Minibinder variants against an antibiotic biosynthesis monooxygenase

The binder covers a surface where helices lie beside an extended loop and strand, presenting nonpolar side chains, exposed backbone and some charged residues. The target is an antibiotic biosynthesis monooxygenase from the Terrabacteria group, and the 63-residue binder meets it mainly through its second and third helices. All structures and effects on binding here are judgments of a prediction model, and none is measured.

Target sequence: MIKLKEREAPVIAVVAKIKAKKGEEGKVEKALRGVIPKVREEEGTLAYNLHRSQNDKCLFMVYEKYSDMNAFMAHGSTPYLKEMFDVILPLLDGSLEIEMYDELV

Starting binder, the first running best: MSEEEREIERRALALAERLAREAREKGLSPMEAVKEFFKMWRRDGGNRAYFEAFRKLIELLQQ

Computed backbone of the complex, before any changes:
Amino acid sequence: MIKLKEREAPVIAVVAKIKAKKGEEGKVEKALRGVIPKVREEEGTLAYNLHRSQNDKCLFMVYEKYSDMNAFMAHGSTPYLKEMFDVILPLLDGSLEIEMYDELV
Amino acid sequence: MSEEEREIERRALALAERLAREAREKGLSPMEAVKEFFKMWRRDGGNRAYFEAFRKLIELLQQ
């Protein structure tokens, strides 16, 4: 007898681009680094990697993967993420860019 | 926070509340609500004033 497997929702990839004000990039990087161990312990958070642009020392990118929408929302509601953003938001150059993707392969 | 950013934040909070209401009352899924919120965030230039409204949206969707 062949088992029919229910179709699972795709993994969600997220790209977050965070631009620090000139001179604040060290503080922003420190805060971003500070949450990574806690985020990587979250059930359903499959990846959380911090990057810096090769062309702009103030521009950071976080590549994130979540098993489903509930995992993404659980990550987004954590107190340590709020605390980190409370530190960095006044240090940003005005913009955040967040885009979500369905993982195809 | 500038007066312009306060206006943007107020608009983003209203959006979060509307999307949460549509999820509760009209069957808009949490994924669809978050996608629409991010679409409007991008249209407002990724303005940081949207972050608190995003947290509010998440809170409301989890109720």

Design 1 carries F37L/Q62M. The binder's Phe37 has no consistent target partner, while its Gln62 rests against target Met73 and hydrogen-bonds to that residue's backbone. The design ranks far lower than the start. The model cannot place the binder reliably, so contacts do not explain the loss.

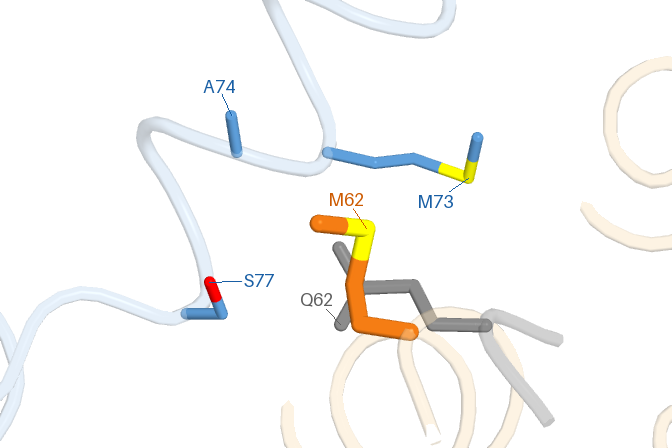
Q62M near target Met73, Ala74 and Ser77, with the old side chain gray, the new one orange and target residues blue. Dashes in these pictures mark polar contacts in a single prediction; the text goes by what most predictions agree on, which may be fewer bonds.

Design 2 applies V34I/F51I to the start. Binder Val34 lies against target Met69 and Met100, and binder Phe51 against target Phe85 and Leu89. The predicted loss is large. Ile34 adds target Phe72 and Met73, but Ile51 trades target Phe85 for Leu96, and the salt bridge from binder Glu52 to target Lys82 disappears. Removing the ring may loosen helix 3, though neither mutation is isolated.

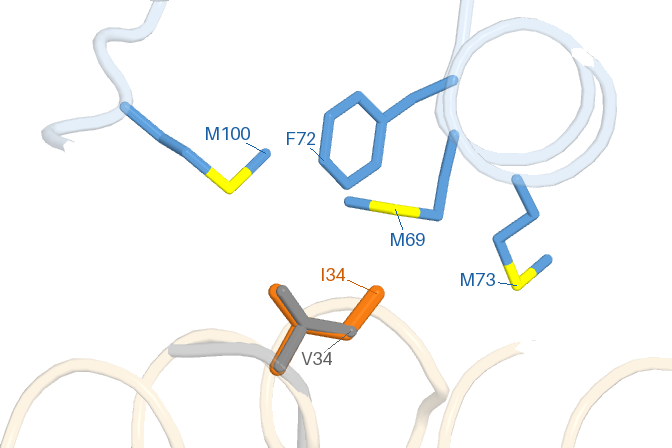
V34I among target Met69, Phe72, Met73 and Met100.

Design 3, P30Y/M31I, changes neighbors in helix 2, where Pro30 touches target Met73 and Met31 touches target Ile12 and Met69. It comes out far behind the start in the prediction, with no dependable binding arrangement. A bulky ring beside a beta-branched residue might distort this end of the helix.

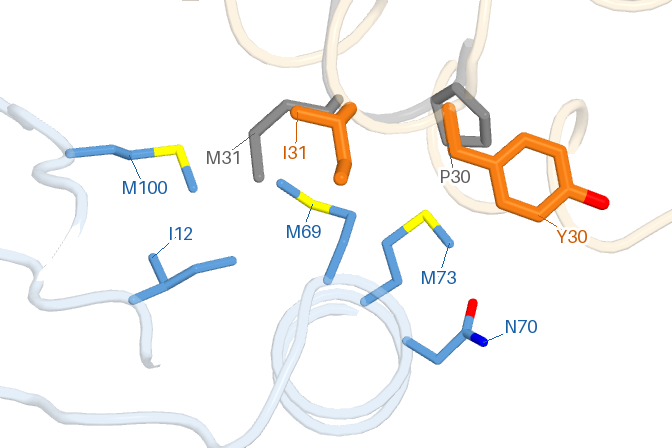
P30Y/M31I near target Ile12, Met69, Met73 and Met100.

Design 4 introduces R48A/F54A in helix 3. Binder Arg48 hydrogen-bonds to the target backbone at Leu89, Leu92 and Gly94, close to the like charge of target Lys21, and binder Phe54 leans on target Phe72. The pair is expected to reduce affinity relative to the start. Ala48 only grazes target Leu89 and Ala54 keeps no lasting contact, so lost hydrogen bonds and lost aromatic packing may both contribute.

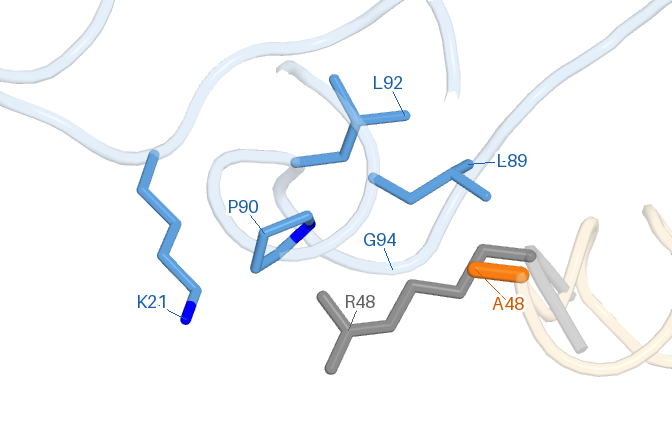
R48A near target Lys21, Leu89, Leu92 and Gly94.

Design 5 is G45R/F54I. Gly45, in a binder loop, brushes target Ser95, and binder Phe54 meets target Phe72. By the score it is far inferior to the start, and its placement is uncertain. Reduced loop freedom or the missing ring could be responsible.

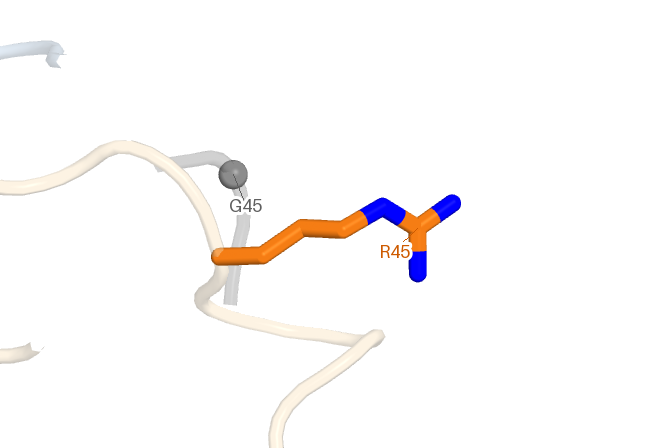
G45R laid onto the earlier pose, with no target residue near enough to draw.

Design 6 makes M31D/F38V in helix 2. Met31 contacts target Ile12 and Met69, and Phe38 spans target Phe72, Ile98 and Met100. It ranks about level with the start, which remains the running best. Asp31 keeps target Met69, and Val38 keeps target Ile98 and Met100. Binder Val34 now reaches target Phe72 and Met73, and binder Lys35 reaches target Met69, so neighbors may compensate for the smaller side chains.

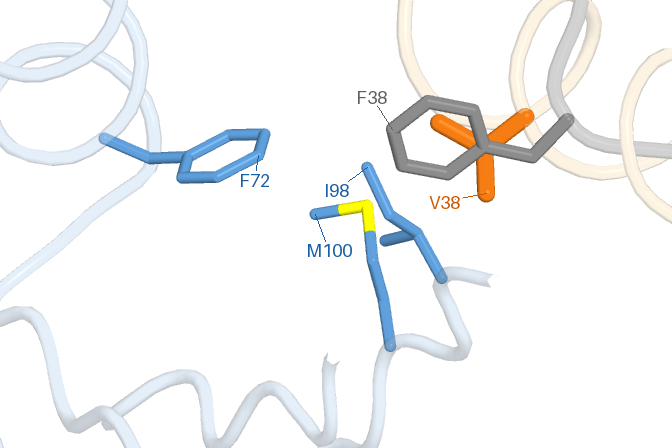
F38V beside target Phe72, Ile98 and Met100.

Design 7 combines W41L/R48Y. Binder Trp41 covers target Leu96 and Ile98, and binder Arg48 bonds to the target backbone around Leu92. The result is a large predicted loss against the start. No trustworthy complex emerges, perhaps because both changes weaken the hold on the same stretch of target chain.

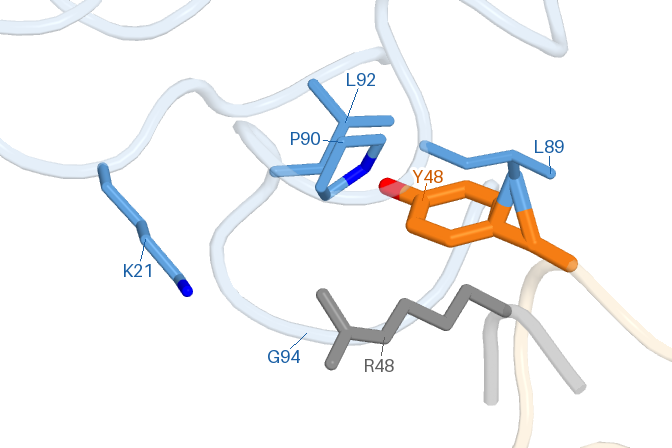
R48Y near target Lys21, Leu89, Leu92 and Gly94.

Design 8, R48A/I58N, replaces that same arginine along with binder Ile58, which sits on target Met73. It ranks far below the start and has no reliable docking geometry. R48A also appears in the milder loss of design 4, which suggests that a polar asparagine is poorly suited to the surface by target Met73.

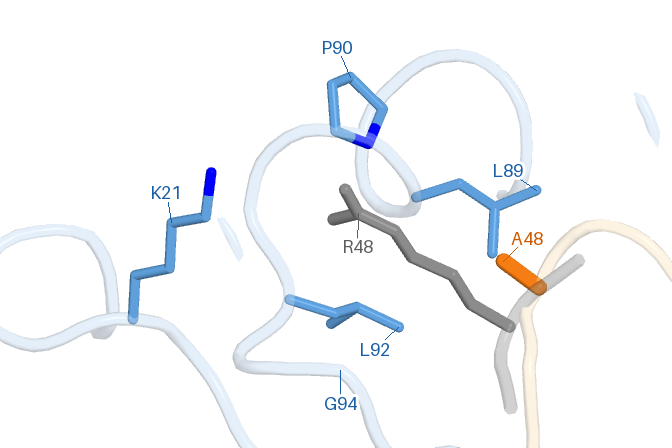
R48A with target Lys21, Leu89, Pro90, Leu92 and Gly94.

Design 9 carries R42H/F51L. Binder Arg42 skims target Ile98 and Glu99, and binder Phe51 contacts target Phe85 and Leu89. The prediction puts it behind the start. Leu51 retains those partners, but His42 makes no stable contact, binder Glu52 loses its salt bridge, and binder Arg55 loses contacts with target Ser77 and Thr78. As in design 2, the ring at 51 may help position the rest of helix 3.

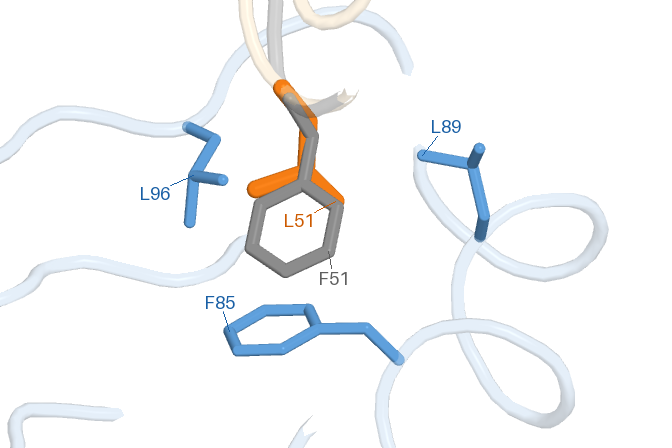
F51L beside target Phe85, Leu89 and Leu96.

Design 10 is V34L/I58K, at binder positions facing target methionines: Met69 and Met100 for Val34, and Met73 for Ile58. It is expected to reduce affinity sharply from the start. The model finds no convincing placement, and a lysine charge against nonpolar surface is one plausible cause.

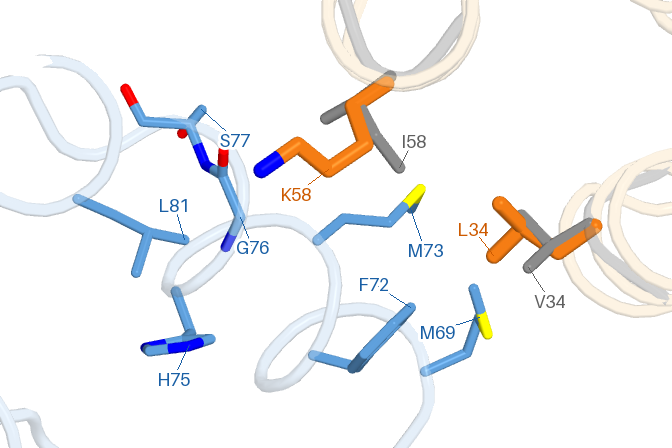
V34L/I58K laid onto the earlier pose, near target Met69, Phe72, Met73 and Gly76.

Design 11 makes A49F/Q62M in helix 3. Ala49 has no regular target contact, and Gln62 touches target Met73 and bonds to its backbone. The design ranks higher than the start and becomes the running best, carrying both mutations forward. Phe49 also lacks a target partner, and Met62 only brushes target Met73. Elsewhere, binder Val34 gains target Met73, binder Phe51 gains target Leu81, and binder Trp41 bonds to the backbone of target Leu96. Binder Arg48 leaves the like charge of target Lys21, although it and binder Met31 also give up contacts. The benefit seems indirect and cannot be assigned to either mutation.

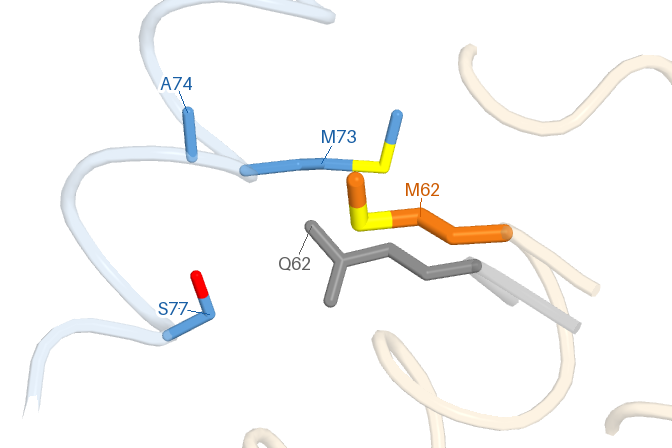
Q62M near target Met73, Ala74 and Ser77.

Design 12 adds P30Y/R48Y to design 11, where binder Pro30 meets target Met73 and binder Arg48 lies on target Leu89. It is inferior to the running best by the score. Tyr30 keeps target Met73 and Tyr48 reaches target Phe85, Leu89 and Leu96, but the binder shifts. Helix 1 comes into contact, while binder Phe38 loses target Ile98 and binder Trp41 loses target Leu96, apparently a poor exchange.

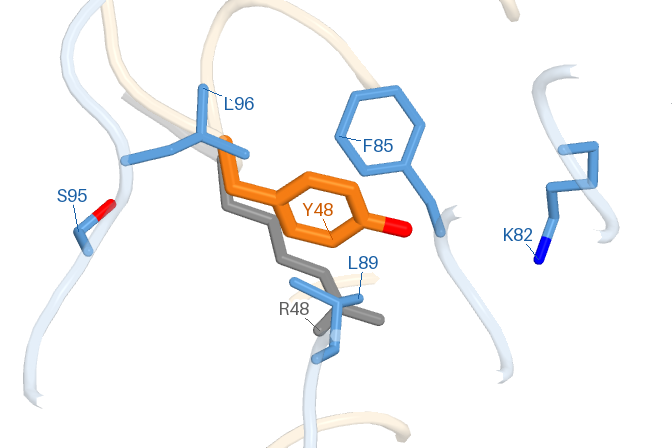
R48Y near target Phe85, Leu89 and Leu96, with the old binder laid onto the new pose.

Design 13 introduces E9Q/I58L. Binder Glu9, in helix 1, has no persistent target contact, and binder Ile58 rests on target Met73 and Gly76. This is a predicted loss against design 11. Leu58 keeps the same partners, while binder Phe51 loses target Leu81. Side-chain shape at 58 may matter, but the contacts explain little.

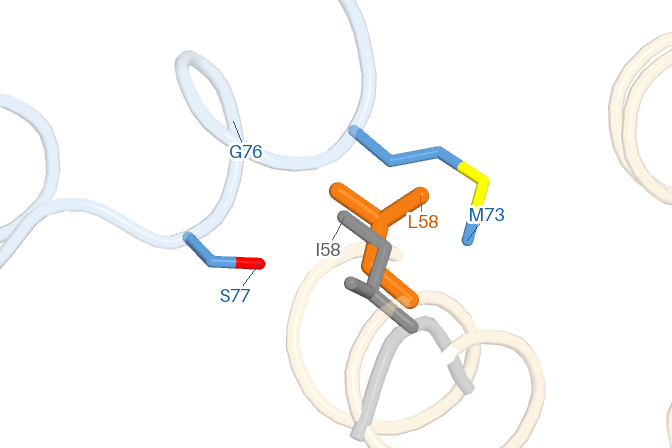
I58L beside target Met73, Gly76 and Ser77.

Design 14 is V34A/R42A. In the running best, Val34 touches target Met69 and Met73, and Arg42 forms a salt bridge with target Glu99. The variant falls far behind in the prediction. Ala34 keeps only target Met73, the salt bridge is gone, and binder Pro30 slips off that methionine. Alanine probably underfills the space at 34, though the lost charge may contribute.

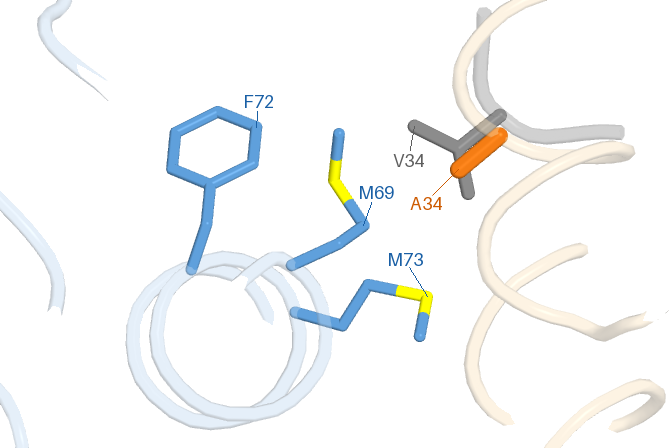
V34A near target Met69, Phe72 and Met73.

Design 15 applies A33V/V34I to helix 2. Ala33 has no consistent target partner, and Val34 contacts target Met69 and Met73. The pair is expected to enhance affinity over design 11, and both mutations join the running best. Val33 stays off the interface, Ile34 meets target Met69 and Met100, binder Met31 regains target Ile12, and binder Phe54 reaches target Gly76. Isoleucine may fill the methionine patch better, or Val33 may help from within the binder. Since V34I is tolerated here, F51I looks the likelier cause of the loss in design 2.

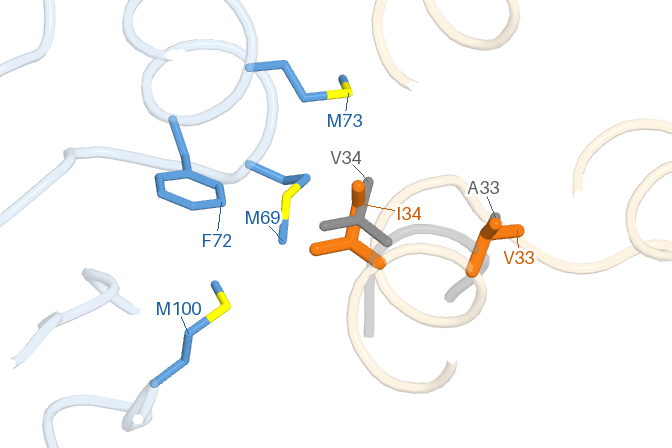
A33V/V34I near target Met69, Phe72, Met73 and Met100.

Design 16 carries R55Q/I58L. Binder Arg55 hydrogen-bonds to the target backbone at Gly76, Ser77 and Thr78 and lies along target Lys82, while binder Ile58 touches target Met73 and Gly76. It ranks lower than design 15. Of those hydrogen bonds, Gln55 keeps only the one to Gly76. Leu58 adds target Ser77, and binder Glu52 loses its salt bridge. Glutamine probably lacks the reach and donor groups of arginine, but I58L also appears in the loss of design 13 and may share responsibility.

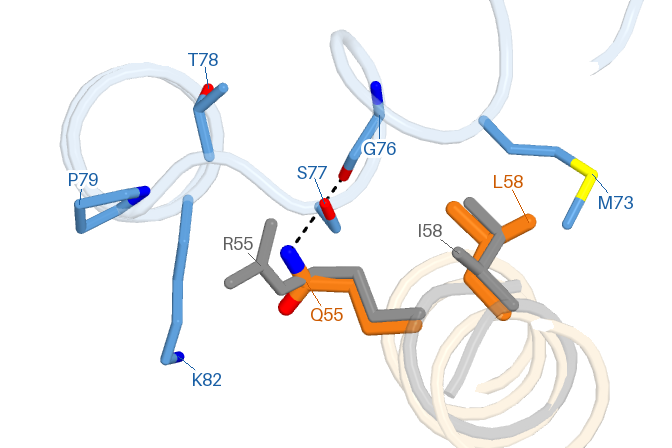
R55Q/I58L near target Met73, Gly76, Ser77, Thr78 and Lys82.

Design 17 makes F37L/G45E. Binder Phe37 has no lasting target contact, and binder Gly45 lightly touches target Ser95 and Leu96. It comes out ahead of design 15 in the prediction and becomes the running best, with both mutations kept. Leu37 has no target partner, and Glu45 only grazes target Ser95. Binder Trp41 gains a backbone hydrogen bond with target Ser95 as it and binder Gly46 lose their bonds to target Leu96. Binder Arg42 moves from target Glu99 to Glu97, and binder Ile34 adds target Met73. A resettling around the binder loop may explain the gain. F37L was also part of the large loss in design 1, so accompanying mutations seem to matter.

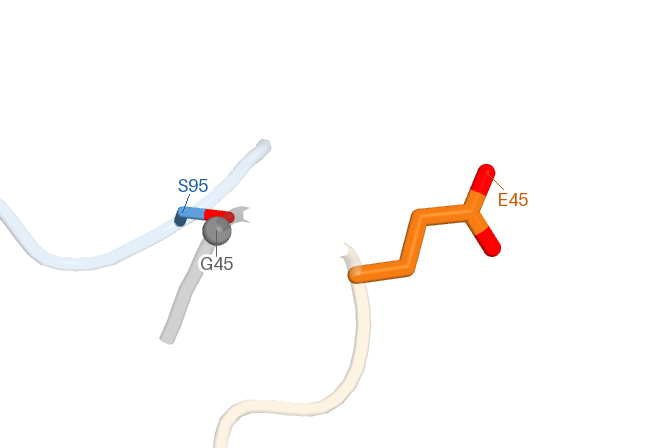
G45E near target Ser95, with the old binder laid onto the new pose.

Design 18 introduces M31R/R42G. Binder Met31 contacts target Ile12 and Met69, and binder Arg42 rests on target Glu97. The prediction is essentially unchanged, and design 17 stays the running best. Arg31 keeps target Met69 and forms a salt bridge with target Asp102. Gly42 only skims target Ser95, to which binder Trp41 and Asp44 lose their backbone hydrogen bonds. The new charge pair may offset those losses.

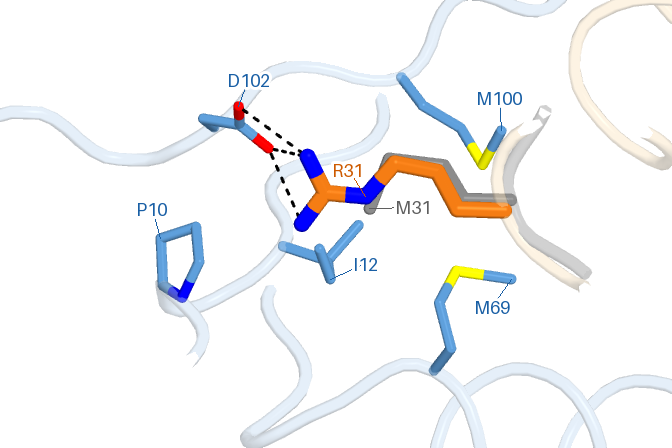
M31R near target Ile12, Met69, Met100 and Asp102.

The overall best is design 17, which carries A33V/V34I/F37L/G45E/A49F/Q62M, ranks far higher than the start and has a confidently predicted interface.

Final sequence: MSEEEREIERRALALAERLAREAREKGLSPMEVIKELFKMWRRDEGNRFYFEAFRKLIELLMQ

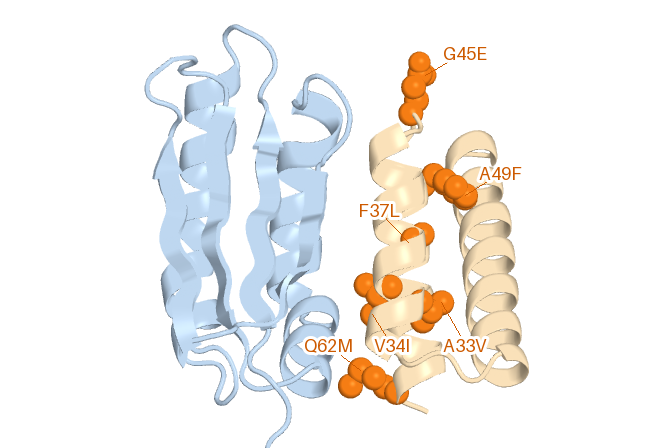
The whole final complex, with the target pale blue, the binder pale orange and side chains that differ from the start as orange spheres.

Against this target, the predictions favor well-fitted nonpolar side chains on binder helices 2 and 3. On helix 2, a beta-branched valine or isoleucine at 34 suits the target methionines, Pro30 meets target Met73, and Trp41 covers target Leu96 and Ile98. On helix 3, they favor aromatic rings at 51, against target Phe85 and Leu89, and at 54, against target Phe72, with isoleucine at 58 beside target Met73. Polar contacts border this core: binder Arg55 reaches the target backbone from Gly76 to Thr78, binder Glu52 pairs with target Lys82, and binder Arg48 pairs with target Asp86 in the final model.

Binder positions 31 and 38 appear more tolerant, although M31I accompanies a large predicted loss. Every predicted gain includes a nonpolar substitution at a position without direct target contact (33, 37 or 49), so the residues behind the interface also deserve attention. The predictions disfavor designs that remove the rings at 41, 51 or 54, replace Pro30, Arg48 or Arg55, put alanine or leucine at 34, or put leucine or a polar residue at 58. Because every mutation comes paired with another, these preferences remain inferences about the individual positions.